The target, a histidine phosphatase family protein from Bacillus: MDTIIYFVRHAHSEFDIHNEEKRELSDKGRKDTERVMTLLKDEDIEIVYSSSYVRAIQTVQGIADYVKTTVHTDQQLREGWLADADVVFDDPDEAVKYAFENPTFSYKGGESVSDLQKRGSAALEDILKQFEGKRIVLGTHGYIFTSILNYYDSSYNHDFLSKTTKPDIYKVTFQENLFKEIERLWSESFK

The starting design, a 64-residue minibinder: SKATERRLEELLRSLRENKRRLEAYLRDGKEPDVIVQRTVRHIRYLEREIRKARREIAEEKREQ

Modelled complex:
Amino acid sequence: MDTIIYFVRHAHSEFDIHNEEKRELSDKGRKDTERVMTLLKDEDIEIVYSSSYVRAIQTVQGIADYVKTTVHTDQQLREGWLADADVVFDDPDEAVKYAFENPTFSYKGGESVSDLQKRGSAALEDILKQFEGKRIVLGTHGYIFTSILNYYDSSYNHDFLSKTTKPDIYKVTFQENLFKEIERLWSESFK
Amino acid sequence: SKATERRLEELLRSLRENKRRLEAYLRDGKEPDVIVQRTVRHIRYLEREIRKARREIAEEKREQ
Repeated sequence: MDTIIYFVRHAHSEFDIHNEEKRELSDKGRKDTERVMTLLKDEDIEIVYSSSYVRAIQTVQGIADYVKTTVHTDQQLREGWLADADVVFDDPDEAVKYAFENPTFSYKGGESVSDLQKRGSAALEDILKQFEGKRIVLGTHGYIFTSILNYYDSSYNHDFLSKTTKPDIYKVTFQENLFKEIERLWSESFK
Repeated sequence: SKATERRLEELLRSLRENKRRLEAYLRDGKEPDVIVQRTVRHIRYLEREIRKARREIAEEKREQ
């Protein structure tokens, strides 16, 4: 019995230096959620989950409203935390690449890729167990999403993350809790 | 002190660089949130350290 998770990376959001958890979608991001809903409305979505971060919730709220269900939140799906505020990076992009190349390594005060995999897999495992055979939308973020996929296949790494967009949609099929296949549903040509 | 003034200079230089970096990230919208989030937190850290250094210099001036 196949369980299908539609991983939705949140849409473009406003900058808010003071409140990372509550920063909201930009006008551009809000417009893109209409396309997110359009791509998902015919997928027979039954359950909607999200990171507890507002921008992720907002990105999937439209499909939840369409199928007349609520957005369930889980803090374990929140974005990754790279390092303490006082850590200096010469090249932050290289820092993320290094983290994928060294999955057990963490910068001071931060999470390793393995740490992200642990909490991401825990959340995913609970969802797969509870909603076996269902079609689930899961709003989340780029780094945590890539780290979850990396657990199943190490080719999902920094290069993969760099090619994803805000928003993005990946349809992932699980068979008996095992990763079976993945399909990208989002495209720049879906204007 | 001269040490505190030198640290303030370093903090201000780092703040300018990180703000320039953040603006580029926001303009392009392509950087992963983990990088943007990290840059934002580092800017906030630098601003706190600058306020601390400025208070320290001001206190030193009041003492002589």

The site is formed mostly by target loops. It includes a basic cluster (R23, R55 and K166, beside H10), a hydrophobic patch (F15 and I17), and a stretch from E79 to V96 that mixes nonpolar and acidic residues. The binder meets it mainly with its second helix. All structures here are computed, and each change in binding is a model's estimate, not a measurement. Mutations are made in the binder and compared with the current lead, initially the starting design.

## Design 1

Q: What does D33→N do?

A: It is predicted to be severely damaging. Binder D33 forms salt bridges with target R23, R55 and K166 and hydrogen-bonds to H10. Asparagine is similar in size but neutral, and the model cannot place this variant reliably, which suggests that the charge matters.

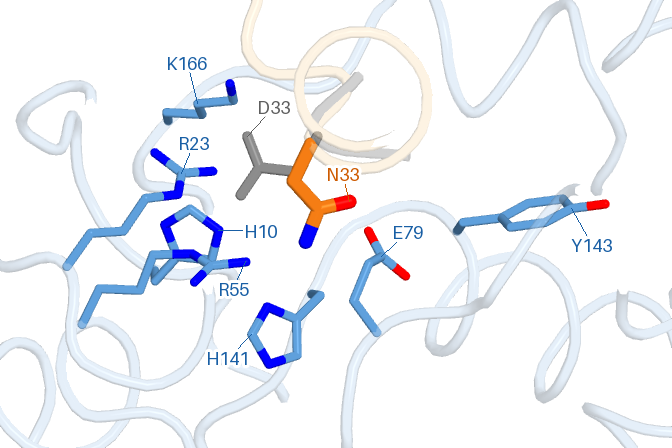
D33→N laid onto the earlier design's pose near target H10, R23, R55 and K166, with the old side chain gray, the new one orange and target residues blue. These views use one predicted model apiece and draw its polar contacts as dashes; a bond that most other predictions lack is treated as absent in the text.

## Design 2

Q: How does D33→S fare?

A: It is expected to reduce affinity sharply, and the binder's placement is again uncertain. Serine can hydrogen-bond, but it is short and uncharged, so it probably leaves the target's basic cluster without a partner.

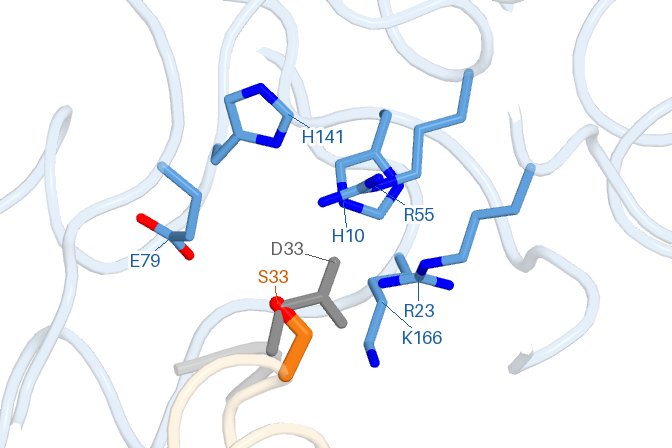
D33→S with target H10, R23, R55 and K166.

## Design 3

Q: What follows from V40→I?

A: The mutation is predicted to strengthen binding, and this design becomes the current lead. Both residues rest against target F15 and I17, so isoleucine's extra carbon may simply cover that patch better. The gain comes despite a lost hydrogen bond between the binder's E31 backbone and target K166.

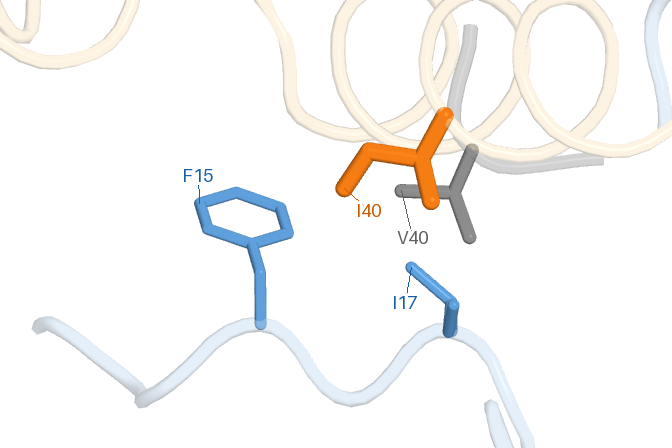
V40→I beside target F15 and I17.

## Design 4

Q: What is the effect of Q37→T?

A: It is expected to help, and it joins I40 in the current lead. Glutamine hydrogen-bonds to target E20, whereas threonine only grazes F15, I17, E20 and R23. Elsewhere, binder P32 gains contact with target V96, and binder V34 with target E79. The smaller residue may let the helix settle better.

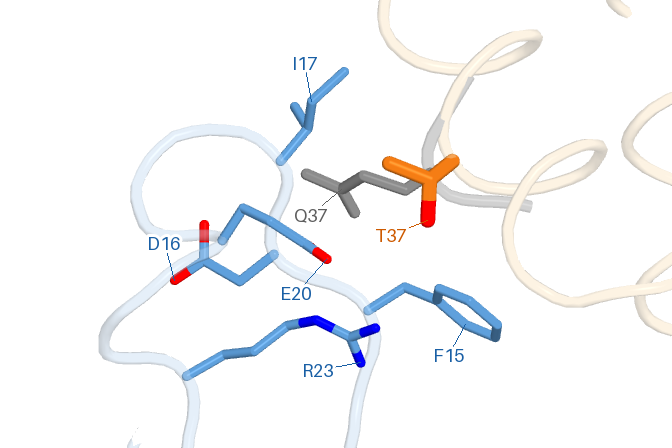
Q37→T among target F15, I17, E20 and R23.

## Design 5

Q: How does the interface respond to V34→L?

A: Binding is predicted to weaken greatly. Valine touches target E79 and Y143, while leucine keeps only Y143, and nearby contacts rearrange. Those changes alone hardly explain so large a drop. Leucine branches farther from the backbone and may be the wrong shape for this space.

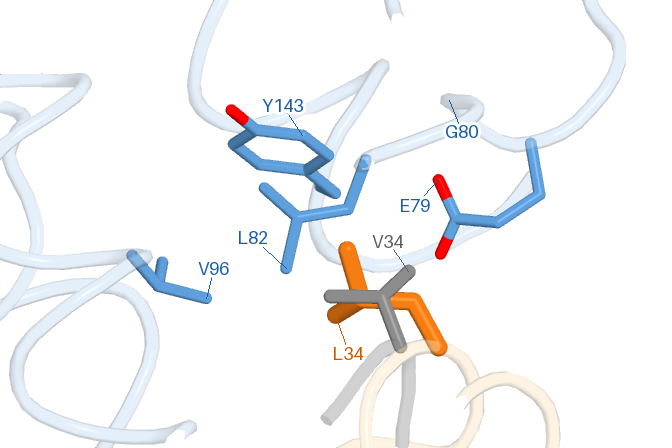
V34→L with target E79, L82 and Y143.

## Design 6

Q: What happens with R38→F?

A: This mutation is predicted to be advantageous and is carried into the current lead. Arginine hydrogen-bonds to the backbone of target V87 and touches F89. Phenylalanine gives up that bond but nestles among L82, A83, A85 and F89, a nonpolar surface that probably suits a ring better. Binder R21 also gains hydrogen bonds to the backbone of target F89 and D90.

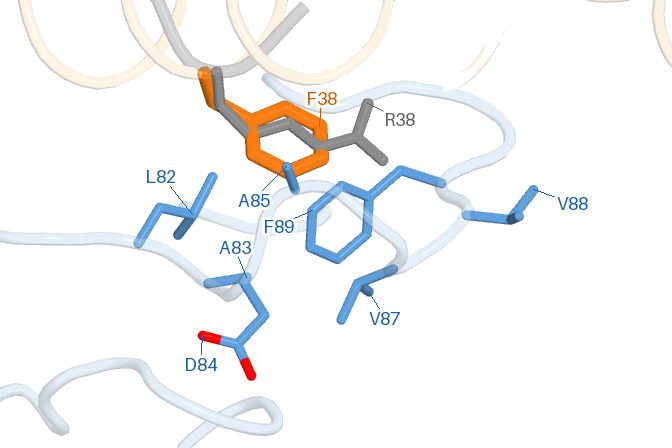
R38→F among target L82, A83, A85 and F89.

## Design 7

Q: What does R21→Y do on the first helix?

A: It is expected to hurt. Tyrosine keeps arginine's contact with target P92 and its hydrogen bond to the D90 backbone, but loses the bond to the F89 backbone. That loss may matter less than giving up a flexible, positive side chain beside acidic target D90 and D91.

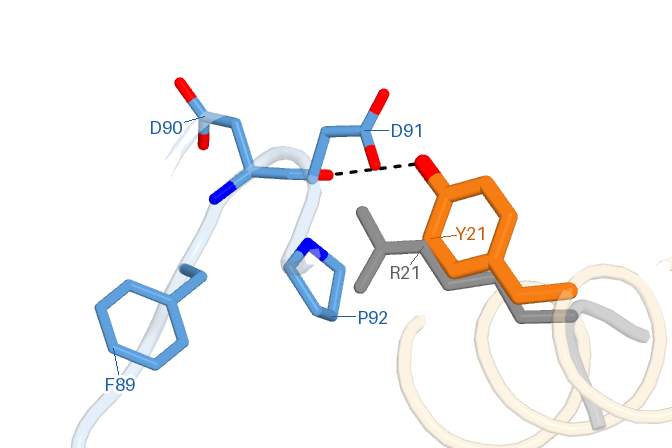
R21→Y next to target F89, D90, D91 and P92.

## Design 8

Q: How does E17→A turn out?

A: It is predicted to be tolerated, with no clear gain, so the current lead stands. Binder E17 only brushes target D90, and alanine makes no lasting contact. Binder R21 loses its bond to target F89 here too, suggesting that this bond is dispensable.

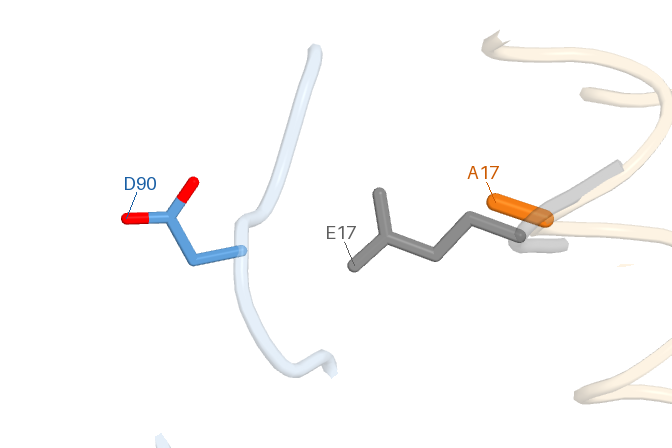
E17→A near target D90.

## Design 9

Q: What comes of Y45→W?

A: Predicted affinity stays about level, and Y45 is kept. Both rings lie against target A85 and D86, and the larger one finds no new partner.

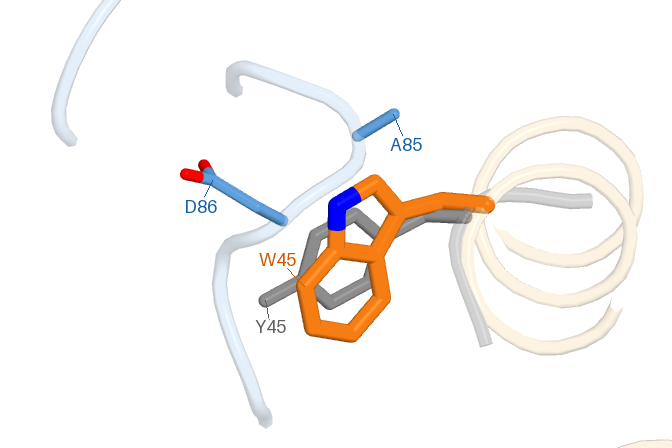
Y45→W against target A85 and D86.

## Design 10

Q: What does A24→R change?

A: It is expected neither to help nor to hurt, and is not adopted. Alanine makes no consistent contact, while arginine forms a salt bridge with target D93. However, binder R21 loses its backbone partners and binder D33 its bridge to target R55, which may offset the gain.

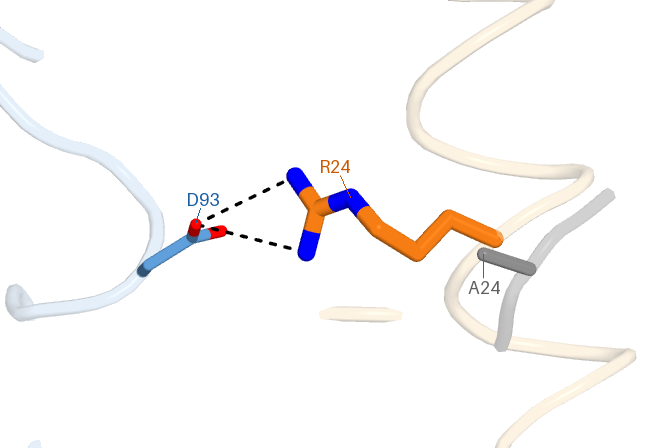
R24, replacing alanine, with target D93.

## Design 11

Q: How does R44→S fare?

A: The swap is predicted to be tolerated, leaving the current lead in place. Arginine leans on target I17 and serine scarcely reaches it, so this contact seems to contribute little.

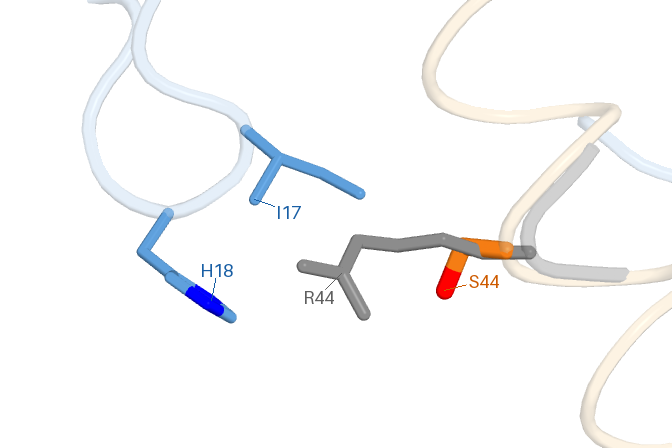
R44→S near target I17 and H18.

## Design 12

Q: What is the result of Y45→K?

A: It is predicted to weaken binding drastically. Tyrosine covers target A85 and D86, but lysine touches V88 instead. The pose shifts, and binder R21 and R41 lose contact with target P92 and the A83 backbone, respectively. Since tryptophan serves about as well as tyrosine, a flat ring may be what steadies this end of the helix.

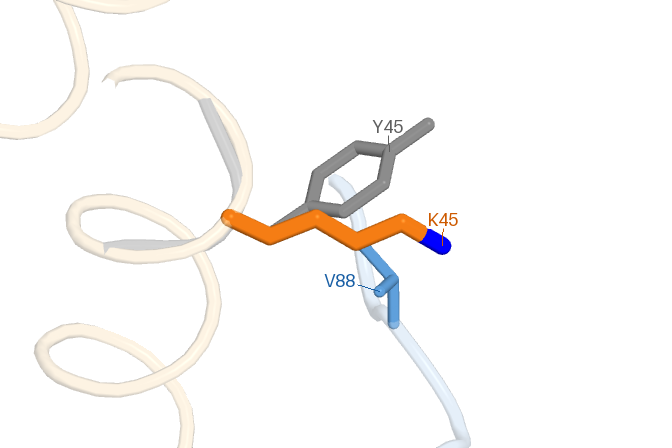
Y45→K near target V88, with the old binder laid onto the new pose.

## Design 13

Q: What happens with F38→E?

A: A large reduction in affinity is expected. Glutamate still touches target L82, A83 and F89, but loses A85, and binder H42 loses its hydrogen bond to the target V87 backbone. Pressing a carboxylate against nonpolar residues in an already acidic loop is probably costly.

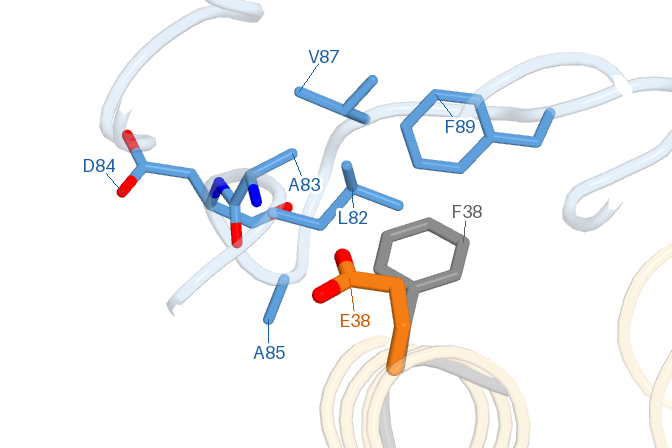
F38→E among target L82, A83, D84, A85 and F89.

## Design 14

Q: What does D33→E do?

A: It is predicted to be tolerated without improving on the current lead, so D33 stays. Glutamate preserves the hydrogen bond to target H10 and the salt bridges with R23, R55 and K166, although it lies near the like-charged E20. Set beside asparagine and serine, this points to charge mattering more than exact length.

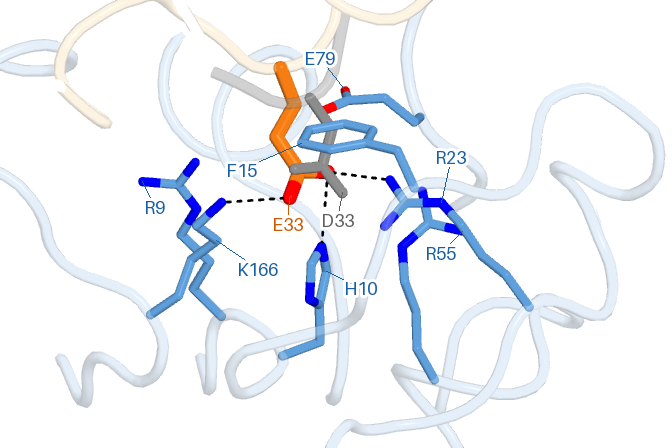
D33→E with target H10, R23, R55 and K166.

## Design 15

Q: How does V34→I turn out?

A: Predicted binding is essentially unchanged, and valine remains. Isoleucine retains target L82 and Y143 and trades W81 for G80. It is as large as leucine but branches at the beta carbon like valine, supporting the idea that shape matters here.

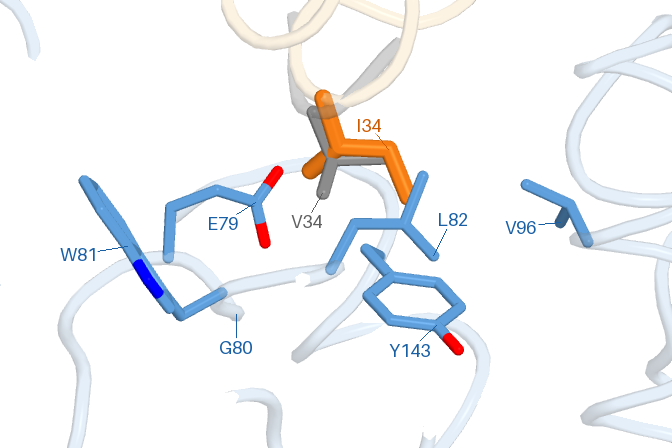
V34→I among target G80, W81, L82 and Y143.

## Design 16

Q: What follows from R20→A?

A: No real effect on affinity is expected, and the current lead is retained. Neither arginine nor alanine at binder position 20 engages the target consistently, so there is little to lose.

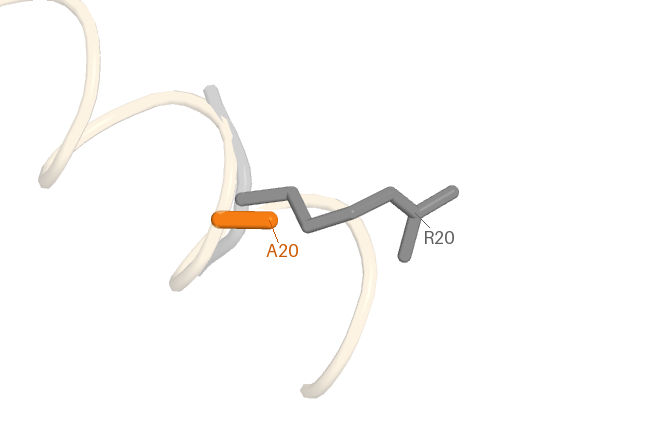
R20→A, with no target residue close enough to be drawn.

## Design 17

Q: What is the effect of E31→R?

A: The reversal is predicted to be neutral and is not carried forward. Binder E31 sits near the like-charged target D93, and arginine turns this into a salt bridge. As with A24→R, binder R21 loses its hydrogen bonds and binder D33 its bridge to target R55, perhaps cancelling the benefit.

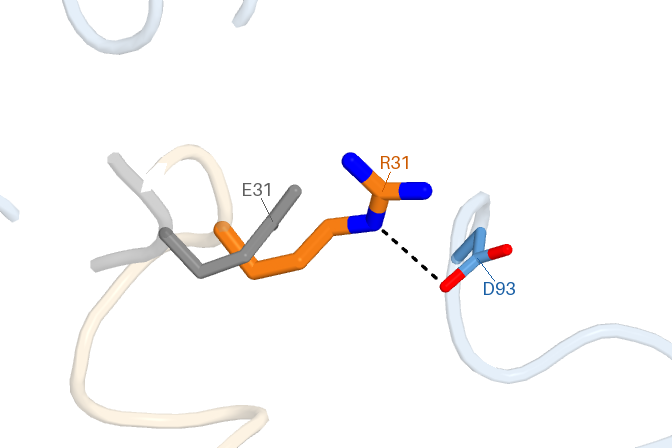
E31→R beside target D93.

## Design 18

Q: How does the interface respond to R44→E?

A: The change is predicted to be tolerated, with no advantage over the current lead. Glutamate keeps the contact with target I17 and adds a hydrogen bond to H18. Positive, neutral and negative residues all perform similarly here, suggesting a permissive edge of the interface.

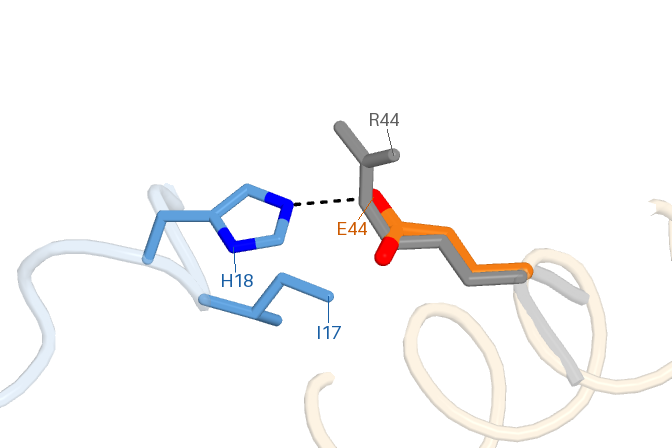
R44→E with target I17 and H18.

## The final design

The best design is design 6, which carries Q37→T + R38→F + V40→I. It has a confidently modelled interface and is predicted to bind far more strongly than the starting design.

Its sequence: SKATERRLEELLRSLRENKRRLEAYLRDGKEPDVIVTFTIRHIRYLEREIRKARREIAEEKREQ

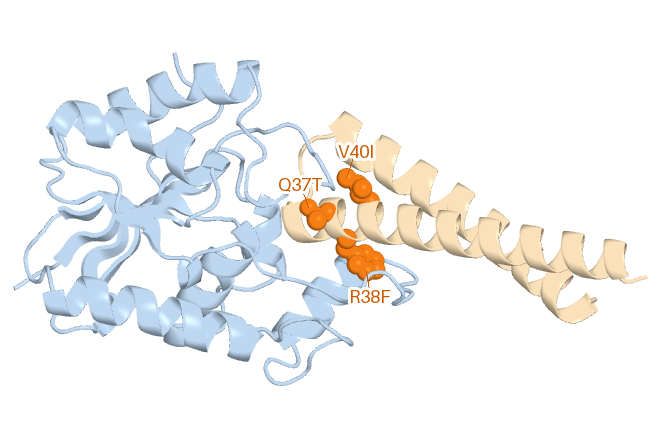
The whole final complex, with the target pale blue, the binder pale orange and the side chains that differ from the start as orange spheres.

## What this target wants

The predictions favor an acidic anchor with well-fitted nonpolar residues along the binder's second helix. Position 33 needs aspartate or glutamate facing target H10, R23, R55 and K166. Position 34 suits valine or isoleucine against target L82 and Y143, and threonine is preferred to glutamine at 37. Phenylalanine at 38 fits target L82, A83, A85 and F89, isoleucine at 40 covers target F15 and I17, and tyrosine or tryptophan at 45 lies over target A85 and D86. On the first helix, arginine is preferred to tyrosine at 21.

The predictions argue most strongly against a neutral residue at binder position 33, leucine at 34, glutamate at 38 and lysine at 45. Positions 17, 20, 24, 31 and 44 accept the substitutions tried, but new salt bridges to target D93 or a hydrogen bond to target H18 bring no predicted gain.